Tuning a minibinder against an AsnC-type protein

The surface this binder covers has two main parts: an exposed edge of β-sheet and the helical stretch beside it. The target is an HTH asnC-type domain-containing protein from the Bacteroidota/Chlorobiota group, and the minibinder is 91 residues long. All structures here come from models, and every effect on binding is predicted from those modelled interfaces rather than measured.

Target sequence: MIHNFHLDSLDKKIINFLNEDARMPFVEVARRCKVSGAAIHQRVAKMEEAGVISGSSLRLNPKGMGYQTCAFIGIQVNLTSTSTHDEVFRKIKKIPEIVECHHISGKYSLLVKLFTRNNEHLKQVIVEQIQSIPEITFTETFISLETGFERELGL

Starting binder: MSEKLKKKFPNRIVFKATKELTEEEGEKVVENALELKELFKDYILTILVSFKVSEEDREKLAEKVRKKGLEVEINEKGEIVIKMPNAEALQ

Folding the sequences together gives this model.
Amino acid sequence: MIHNFHLDSLDKKIINFLNEDARMPFVEVARRCKVSGAAIHQRVAKMEEAGVISGSSLRLNPKGMGYQTCAFIGIQVNLTSTSTHDEVFRKIKKIPEIVECHHISGKYSLLVKLFTRNNEHLKQVIVEQIQSIPEITFTETFISLETGFERELGL
Amino acid sequence: MSEKLKKKFPNRIVFKATKELTEEEGEKVVENALELKELFKDYILTILVSFKVSEEDREKLAEKVRKKGLEVEINEKGEIVIKMPNAEALQ
Repeated sequence: MIHNFHLDSLDKKIINFLNEDARMPFVEVARRCKVSGAAIHQRVAKMEEAGVISGSSLRLNPKGMGYQTCAFIGIQVNLTSTSTHDEVFRKIKKIPEIVECHHISGKYSLLVKLFTRNNEHLKQVIVEQIQSIPEITFTETFISLETGFERELGL
Repeated sequence: MSEKLKKKFPNRIVFKATKELTEEEGEKVVENALELKELFKDYILTILVSFKVSEEDREKLAEKVRKKGLEVEINEKGEIVIKMPNAEALQ
């Protein structure tokens, strides 16, 4: 652990409210936590400085965006003395359909999560984007049949 | 017109459900897999399909799938199992 930032009970309440609604005004957070707005501001600033709060973004529904397919791909990589996992990460990061990329232990070097509009789009991403990366030697695609849930880390 | 970068290596697509499916859901899984097989006809691909349906529907669905020209097994767990190598494109 690179820092020992301790979250107390108030910090946790602040995080839970902002996880529900990142646009909640600090005045409203303060009201719900029964503290001053200045107290909320100071604690959020400290959590941001410590990297506990690293940002916020819109929560988008992929199907509402026209993305009907969710898949996970296990990727085997063959590195040479002139290539690294970081270089493969950078190449994968350019593929907008891929929303997560992890270097994992076990059979595969990388595990990615992606969304595509349909099977034709999935094939295009696999063949034209992923397979074009020279370090990649094998892919195993797991089709998501149902999303049980998806959520942010909570306290 | 730029040529498409073509790179052929083994890849696999998996449709495995541990939840029991309705006959209609099972048929949709098979149809989805067949669409991918056709889309990848010029590439090295294996598609693996495994799922259960009710005991009453199991043999009926397996026969429907066999009539589409697919090799279908029902394993010891009662799962319909289909392996679709794209060997026809590579032979």

The binder's first strand pairs with the target's strand around T139 to I143, while its first helix and the following loop lie against the target's N119 to V127. A loop near the binder's N-terminus reaches toward the target's Q131. Each design is built from, and compared with, the parent sequence, meaning the best one so far. Residues named below with numbers under 100 belong to the binder, and the rest to the target.

1. What does R12S do in the binder's first strand? Computed binding is about the same, so the parent sequence stays. Arginine forms a salt bridge with the target's E140 and rests on F138, but also sits near the positive K107. Serine hydrogen bonds to E140 and keeps the backbone pairing with T139 and T141. Relief from charge repulsion may offset the lost contacts.

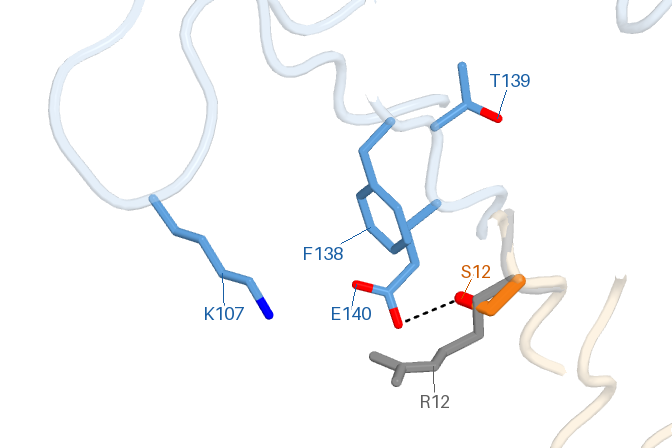
R12S beside the target's K107, F138, T139 and E140, with the old side chain in gray, the new one in orange and target residues in blue. These views use one predicted model apiece and draw its polar contacts as dashes; the text follows the consensus of the predictions, so the two can differ.

2. How does R12Q compare? The calculation again has no real preference, and R12 remains. Glutamine is long enough to keep touching the target's F138, and it hydrogen bonds to E140. All three side chains preserve the strand pairing and a polar link to E140, which suggests that these matter more than the charge.

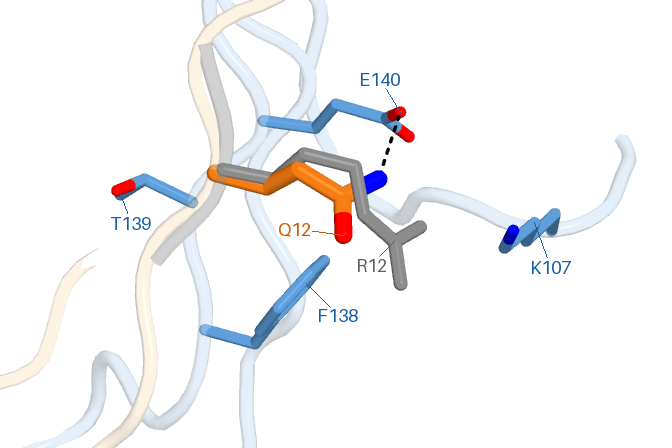
R12Q with the target's K107, F138, T139 and E140.

3. What happens with K7N/P10M in the N-terminal loop? Predicted binding holds level, and neither change is kept. N7 gives up lysine's contact with the target's Q131, while the binder's N11 picks up a hydrogen bond to that residue. Methionine lies against F138, as proline does, so the loop seems to trade contacts with little net effect.

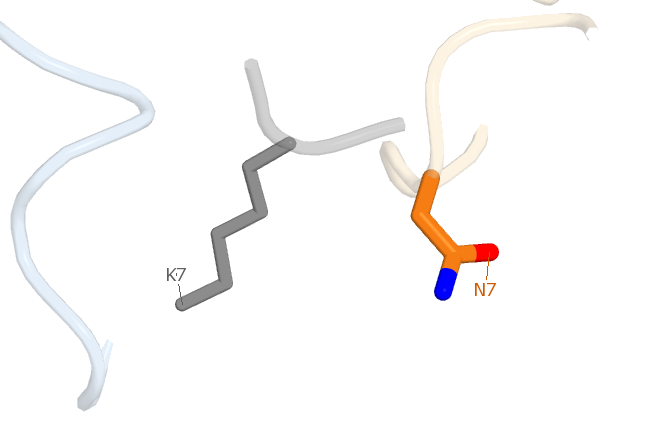
K7N with the old binder laid onto the new pose, where no target residue is close enough to be drawn.

4. And F9Y/P10S, in the same loop? The modelled interface is about as good as before, leaving the parent sequence in place. F9 spreads across the target's Q131 and I136 to T139, whereas tyrosine retains only Q131 and T137. S10 still meets F138, and the binder's N11 gains hydrogen bonds to Q131 and T139, perhaps compensating.

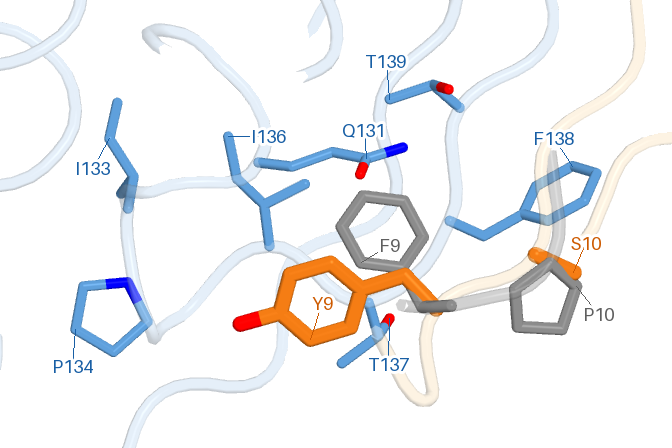
F9Y/P10S near the target's Q131, I133, P134 and I136 to F138, along with T139.

5. What about K16I/K19Y, at the far end of the strand? The pair makes no appreciable difference to computed binding and is set aside. Position 16 hardly reaches the target with either side chain. Tyrosine gives up K19's salt bridge and only grazes the target's L145 and E146. Elsewhere, N11 gains hydrogen bonds to Q131 and T139, and F40 loses touch with V127. The salt bridge looks dispensable in this setting.

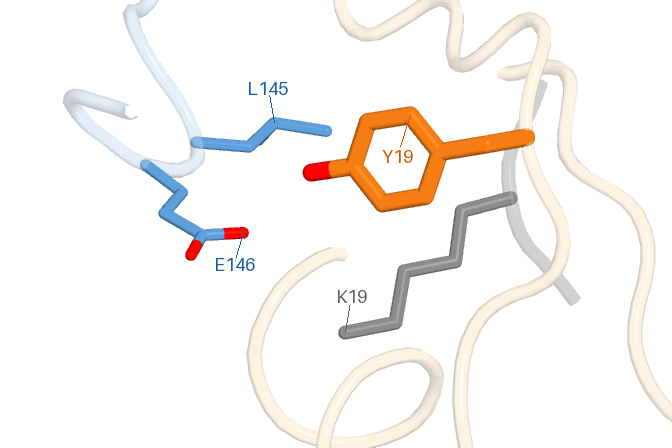
K19Y next to the target's L145 and E146.

6. How does the loop respond to F9P? The modelled interface improves, and this design becomes the parent sequence. Proline covers less of the target than phenylalanine, touching Q131 and T137, but its backbone hydrogen bonds to Q131. The binder's neighboring K8 now lies against V127 and hydrogen bonds to that residue's backbone and to S132. Replacing the bulky ring may let the loop settle where it can make these polar contacts.

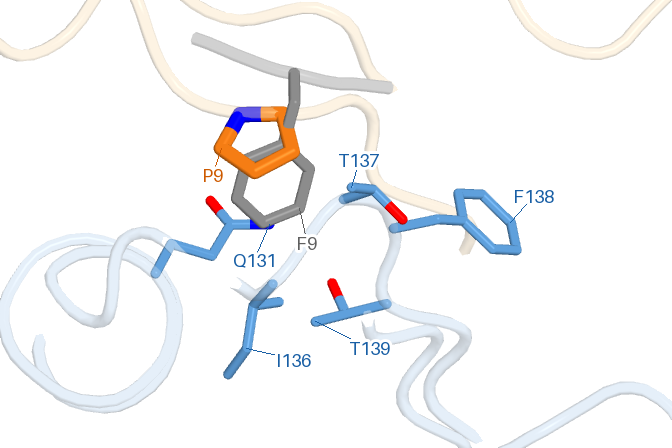
F9P with the target's Q131, I136, T137, F138 and T139.

7. What does N32H/L39T do in the binder's first helix? It gives a poorer predicted binder and is dropped. Histidine still hydrogen bonds to the target's N119, and threonine touches N119, E120 and K123, as the parent's leucine does. The binder's E35 no longer rests against N119. A smaller, more polar residue at 39 may fit less snugly, but either change could be responsible.

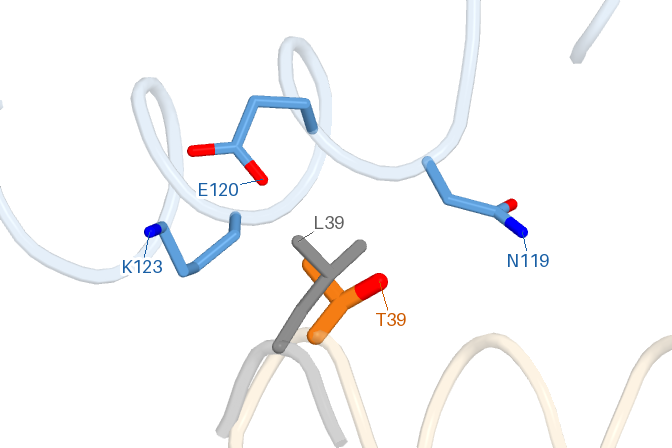
L39T against the target's N119, E120 and K123.

8. How does P10T/L39F fare? Computed binding goes down sharply, so the parent sequence stands. Threonine retains proline's contact with the target's F138 and its backbone bond to T139, and phenylalanine has the same neighbors as leucine. However, the binder's K8 loses its hold on V127 and S132. A shifted loop and a bulkier helix residue could both contribute.

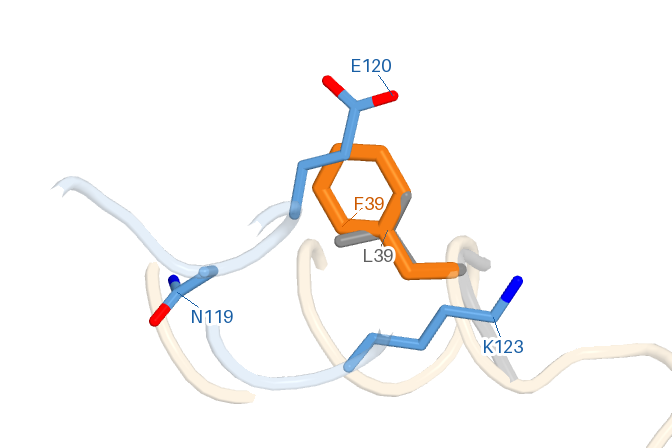
L39F against the target's N119, E120 and K123.

9. What follows from N11L, at the start of the strand? This change is disfavored by the calculation and is not kept. In the parent sequence, asparagine hydrogen bonds to the target's Q131 and T139. Leucine's side chain cannot, and it merely brushes them, along with I126 and F138. K8 also loses some contacts, and L39 swaps packing against K123 for a backbone hydrogen bond. The site appears to suit a polar amide better than a hydrocarbon.

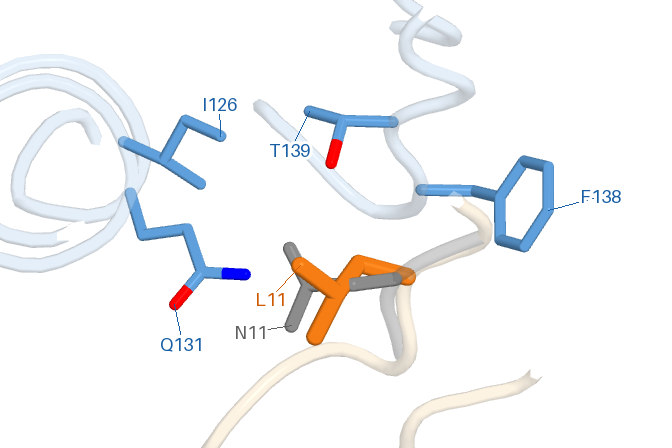
N11L among the target's I126, Q131, F138 and T139.

10. What does L39Y do on its own? It is predicted to diminish binding, and leucine stays. Both side chains lie against the target's N119, E120 and K123, so the contacts alone do not explain the drop. One possibility is that leucine's size and shape suit this patch better than a rigid aromatic ring.

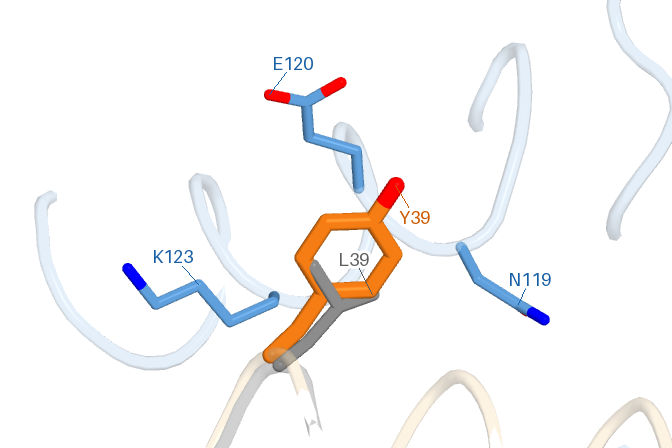
L39Y against the target's N119, E120 and K123.

11. How about L5Y/P10T? The modelled interface deteriorates, and both changes are discarded. Position 5 has no lasting contact with the target either way. T10 keeps proline's contacts and adds a backbone bond to T137, yet K8 comes away from V127 and S132. Both designs containing P10T show this loss, hinting that threonine alters the loop, although it is never tested alone.

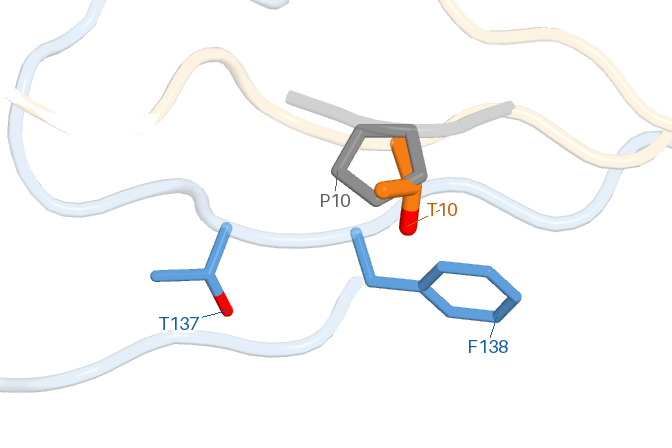
P10T beside the target's T137 and F138.

12. What happens with P9K? Predicted binding is essentially unchanged, so proline is retained. Lysine hydrogen bonds to the target's backbone at Q131, I133 and I136, and the backbone of the binder's P10 now bonds to Q131. Meanwhile K8 lets go of V127 and S132. The loop appears to have exchanged one lysine anchor for another of similar value.

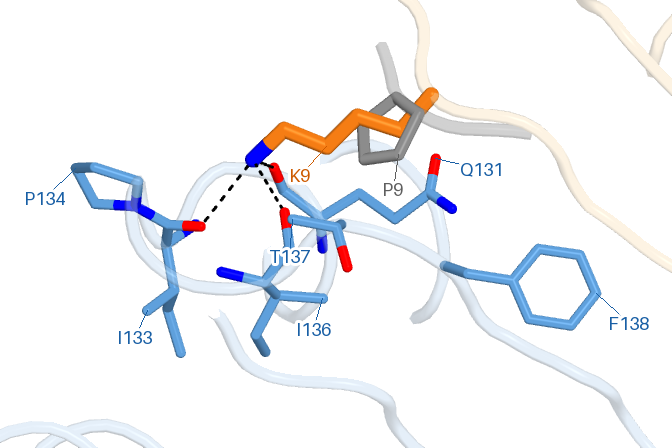
P9K with the target's Q131, I133, P134, I136, T137 and F138.

13. What is the effect of N11P? Computed binding goes down, and the parent sequence keeps its asparagine. Proline has no polar side chain to offer the target's Q131 and T139, and it barely reaches them. K8 moves from V127 and S132 to the backbone of Q131, I133 and I136. As with leucine here, losing the amide's hydrogen bonds is a likely cost.

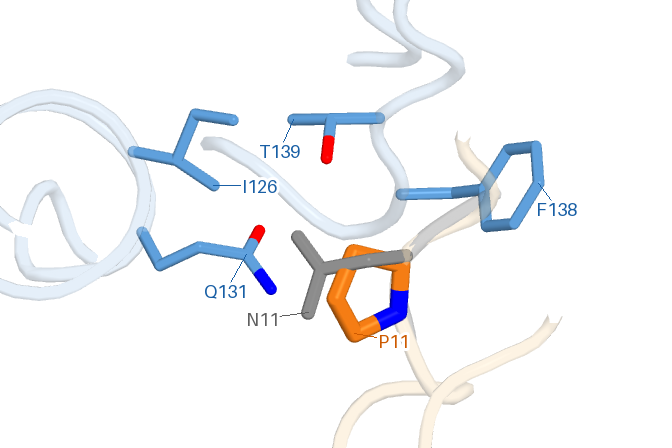
N11P among the target's I126, Q131, F138 and T139.

14. Where does P9F/A17V lead? It leads to a poorer predicted binder, which is not carried forward. Valine, just past the strand, makes fuller contact with the target's L145 than alanine does. Phenylalanine regains its broad footprint, but the backbone bond to Q131 and K8's links to V127 and S132 disappear. This mirrors design 6 and points toward position 9, though valine's own effect is not isolated.

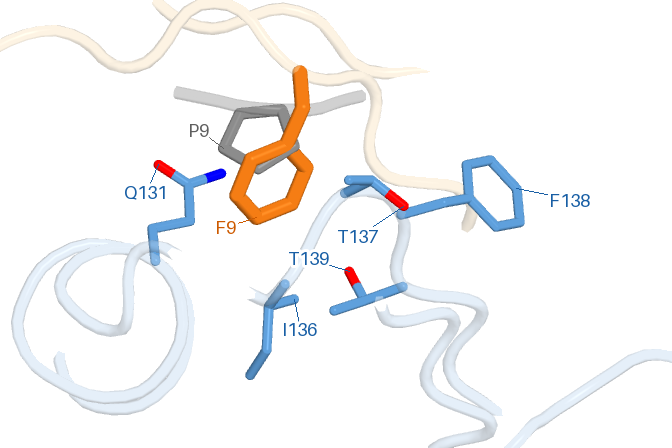
P9F with the target's Q131, I136, T137, F138 and T139.

15. What does M1N/N32S bring? The pair is predicted to boost binding and becomes the new parent sequence. Position 1 makes no sustained contact with the target before or after. In the helix, serine keeps a hydrogen bond to the target's N119 and adds one through the backbone. Its short side chain may allow a closer approach, but no design separates the two changes.

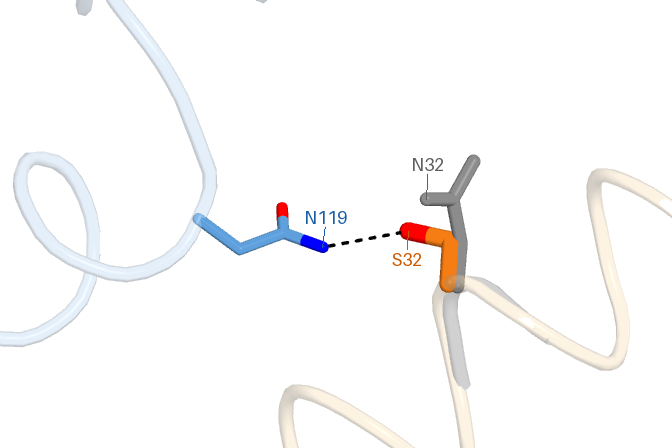
N32S beside the target's N119.

16. How does K8A/L39F turn out? The calculation disfavors it, and the parent sequence is unchanged. Lysine lies along the target's V127 and Q131 and hydrogen bonds to the V127 backbone, while alanine only skims Q131. F39 again touches the same residues as leucine. Both the missing loop anchor and the aromatic ring are plausible causes.

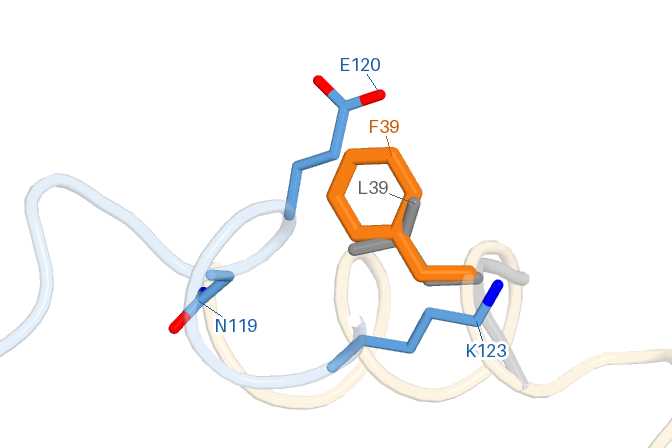
L39F against the target's N119, E120 and K123.

17. What about K8R/K19R? The two changes leave computed binding roughly where it is and are not adopted. R8 reproduces lysine's contacts with the target's V127 and Q131, including the hydrogen bond to the V127 backbone, and R19 keeps the salt bridge with E146. Either long, positive side chain seems able to fill these roles.

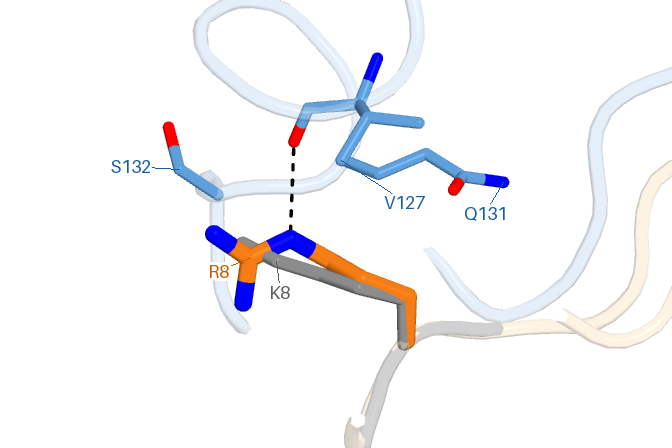
K8R near the target's V127, Q131 and S132.

The best design overall is design 15, which carries M1N/F9P/N32S. It is a far better predicted binder than the starting sequence, and its interface is modelled with confidence.

Final binder: NSEKLKKKPPNRIVFKATKELTEEEGEKVVESALELKELFKDYILTILVSFKVSEEDREKLAEKVRKKGLEVEINEKGEIVIKMPNAEALQ

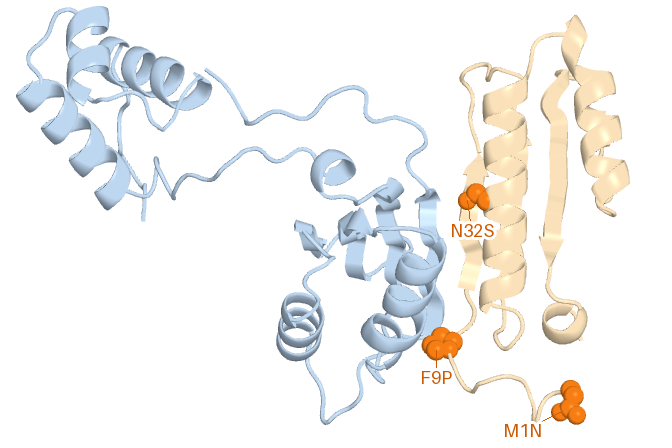
The whole final complex, with the target in pale blue, the binder in pale orange and the side chains that differ from the start as orange spheres.

So what do the predictions favor against this target? The core is backbone pairing of binder residues 10, 12 and 14 with the target's T139, T141 and I143, flanked by hydrophobic I13, V14 and F15, whose side chains are not varied here. Position 12 accepts arginine, serine or glutamine, each with a polar link to E140. Position 11 favors asparagine, which bonds to Q131 and T139, over leucine or proline.

In the loop, the calculation favors hydrogen bonds to the target around V127 and Q131 over broad aromatic contact. Proline at 9 works with lysine or arginine at 8, and lysine at 9 does about as well. Phenylalanine at 9 is best avoided, and alanine at 8 and threonine at 10 are suspect, though each appears only alongside another change.

On the helical side, the best design meets the target's N119 with a small polar serine at 32, supported by E35 and L36, while F40 and Y43 cover K123 and V127. Leucine is the choice at 39: tyrosine lowers predicted binding by itself, and every design with phenylalanine or threonine there also falls behind.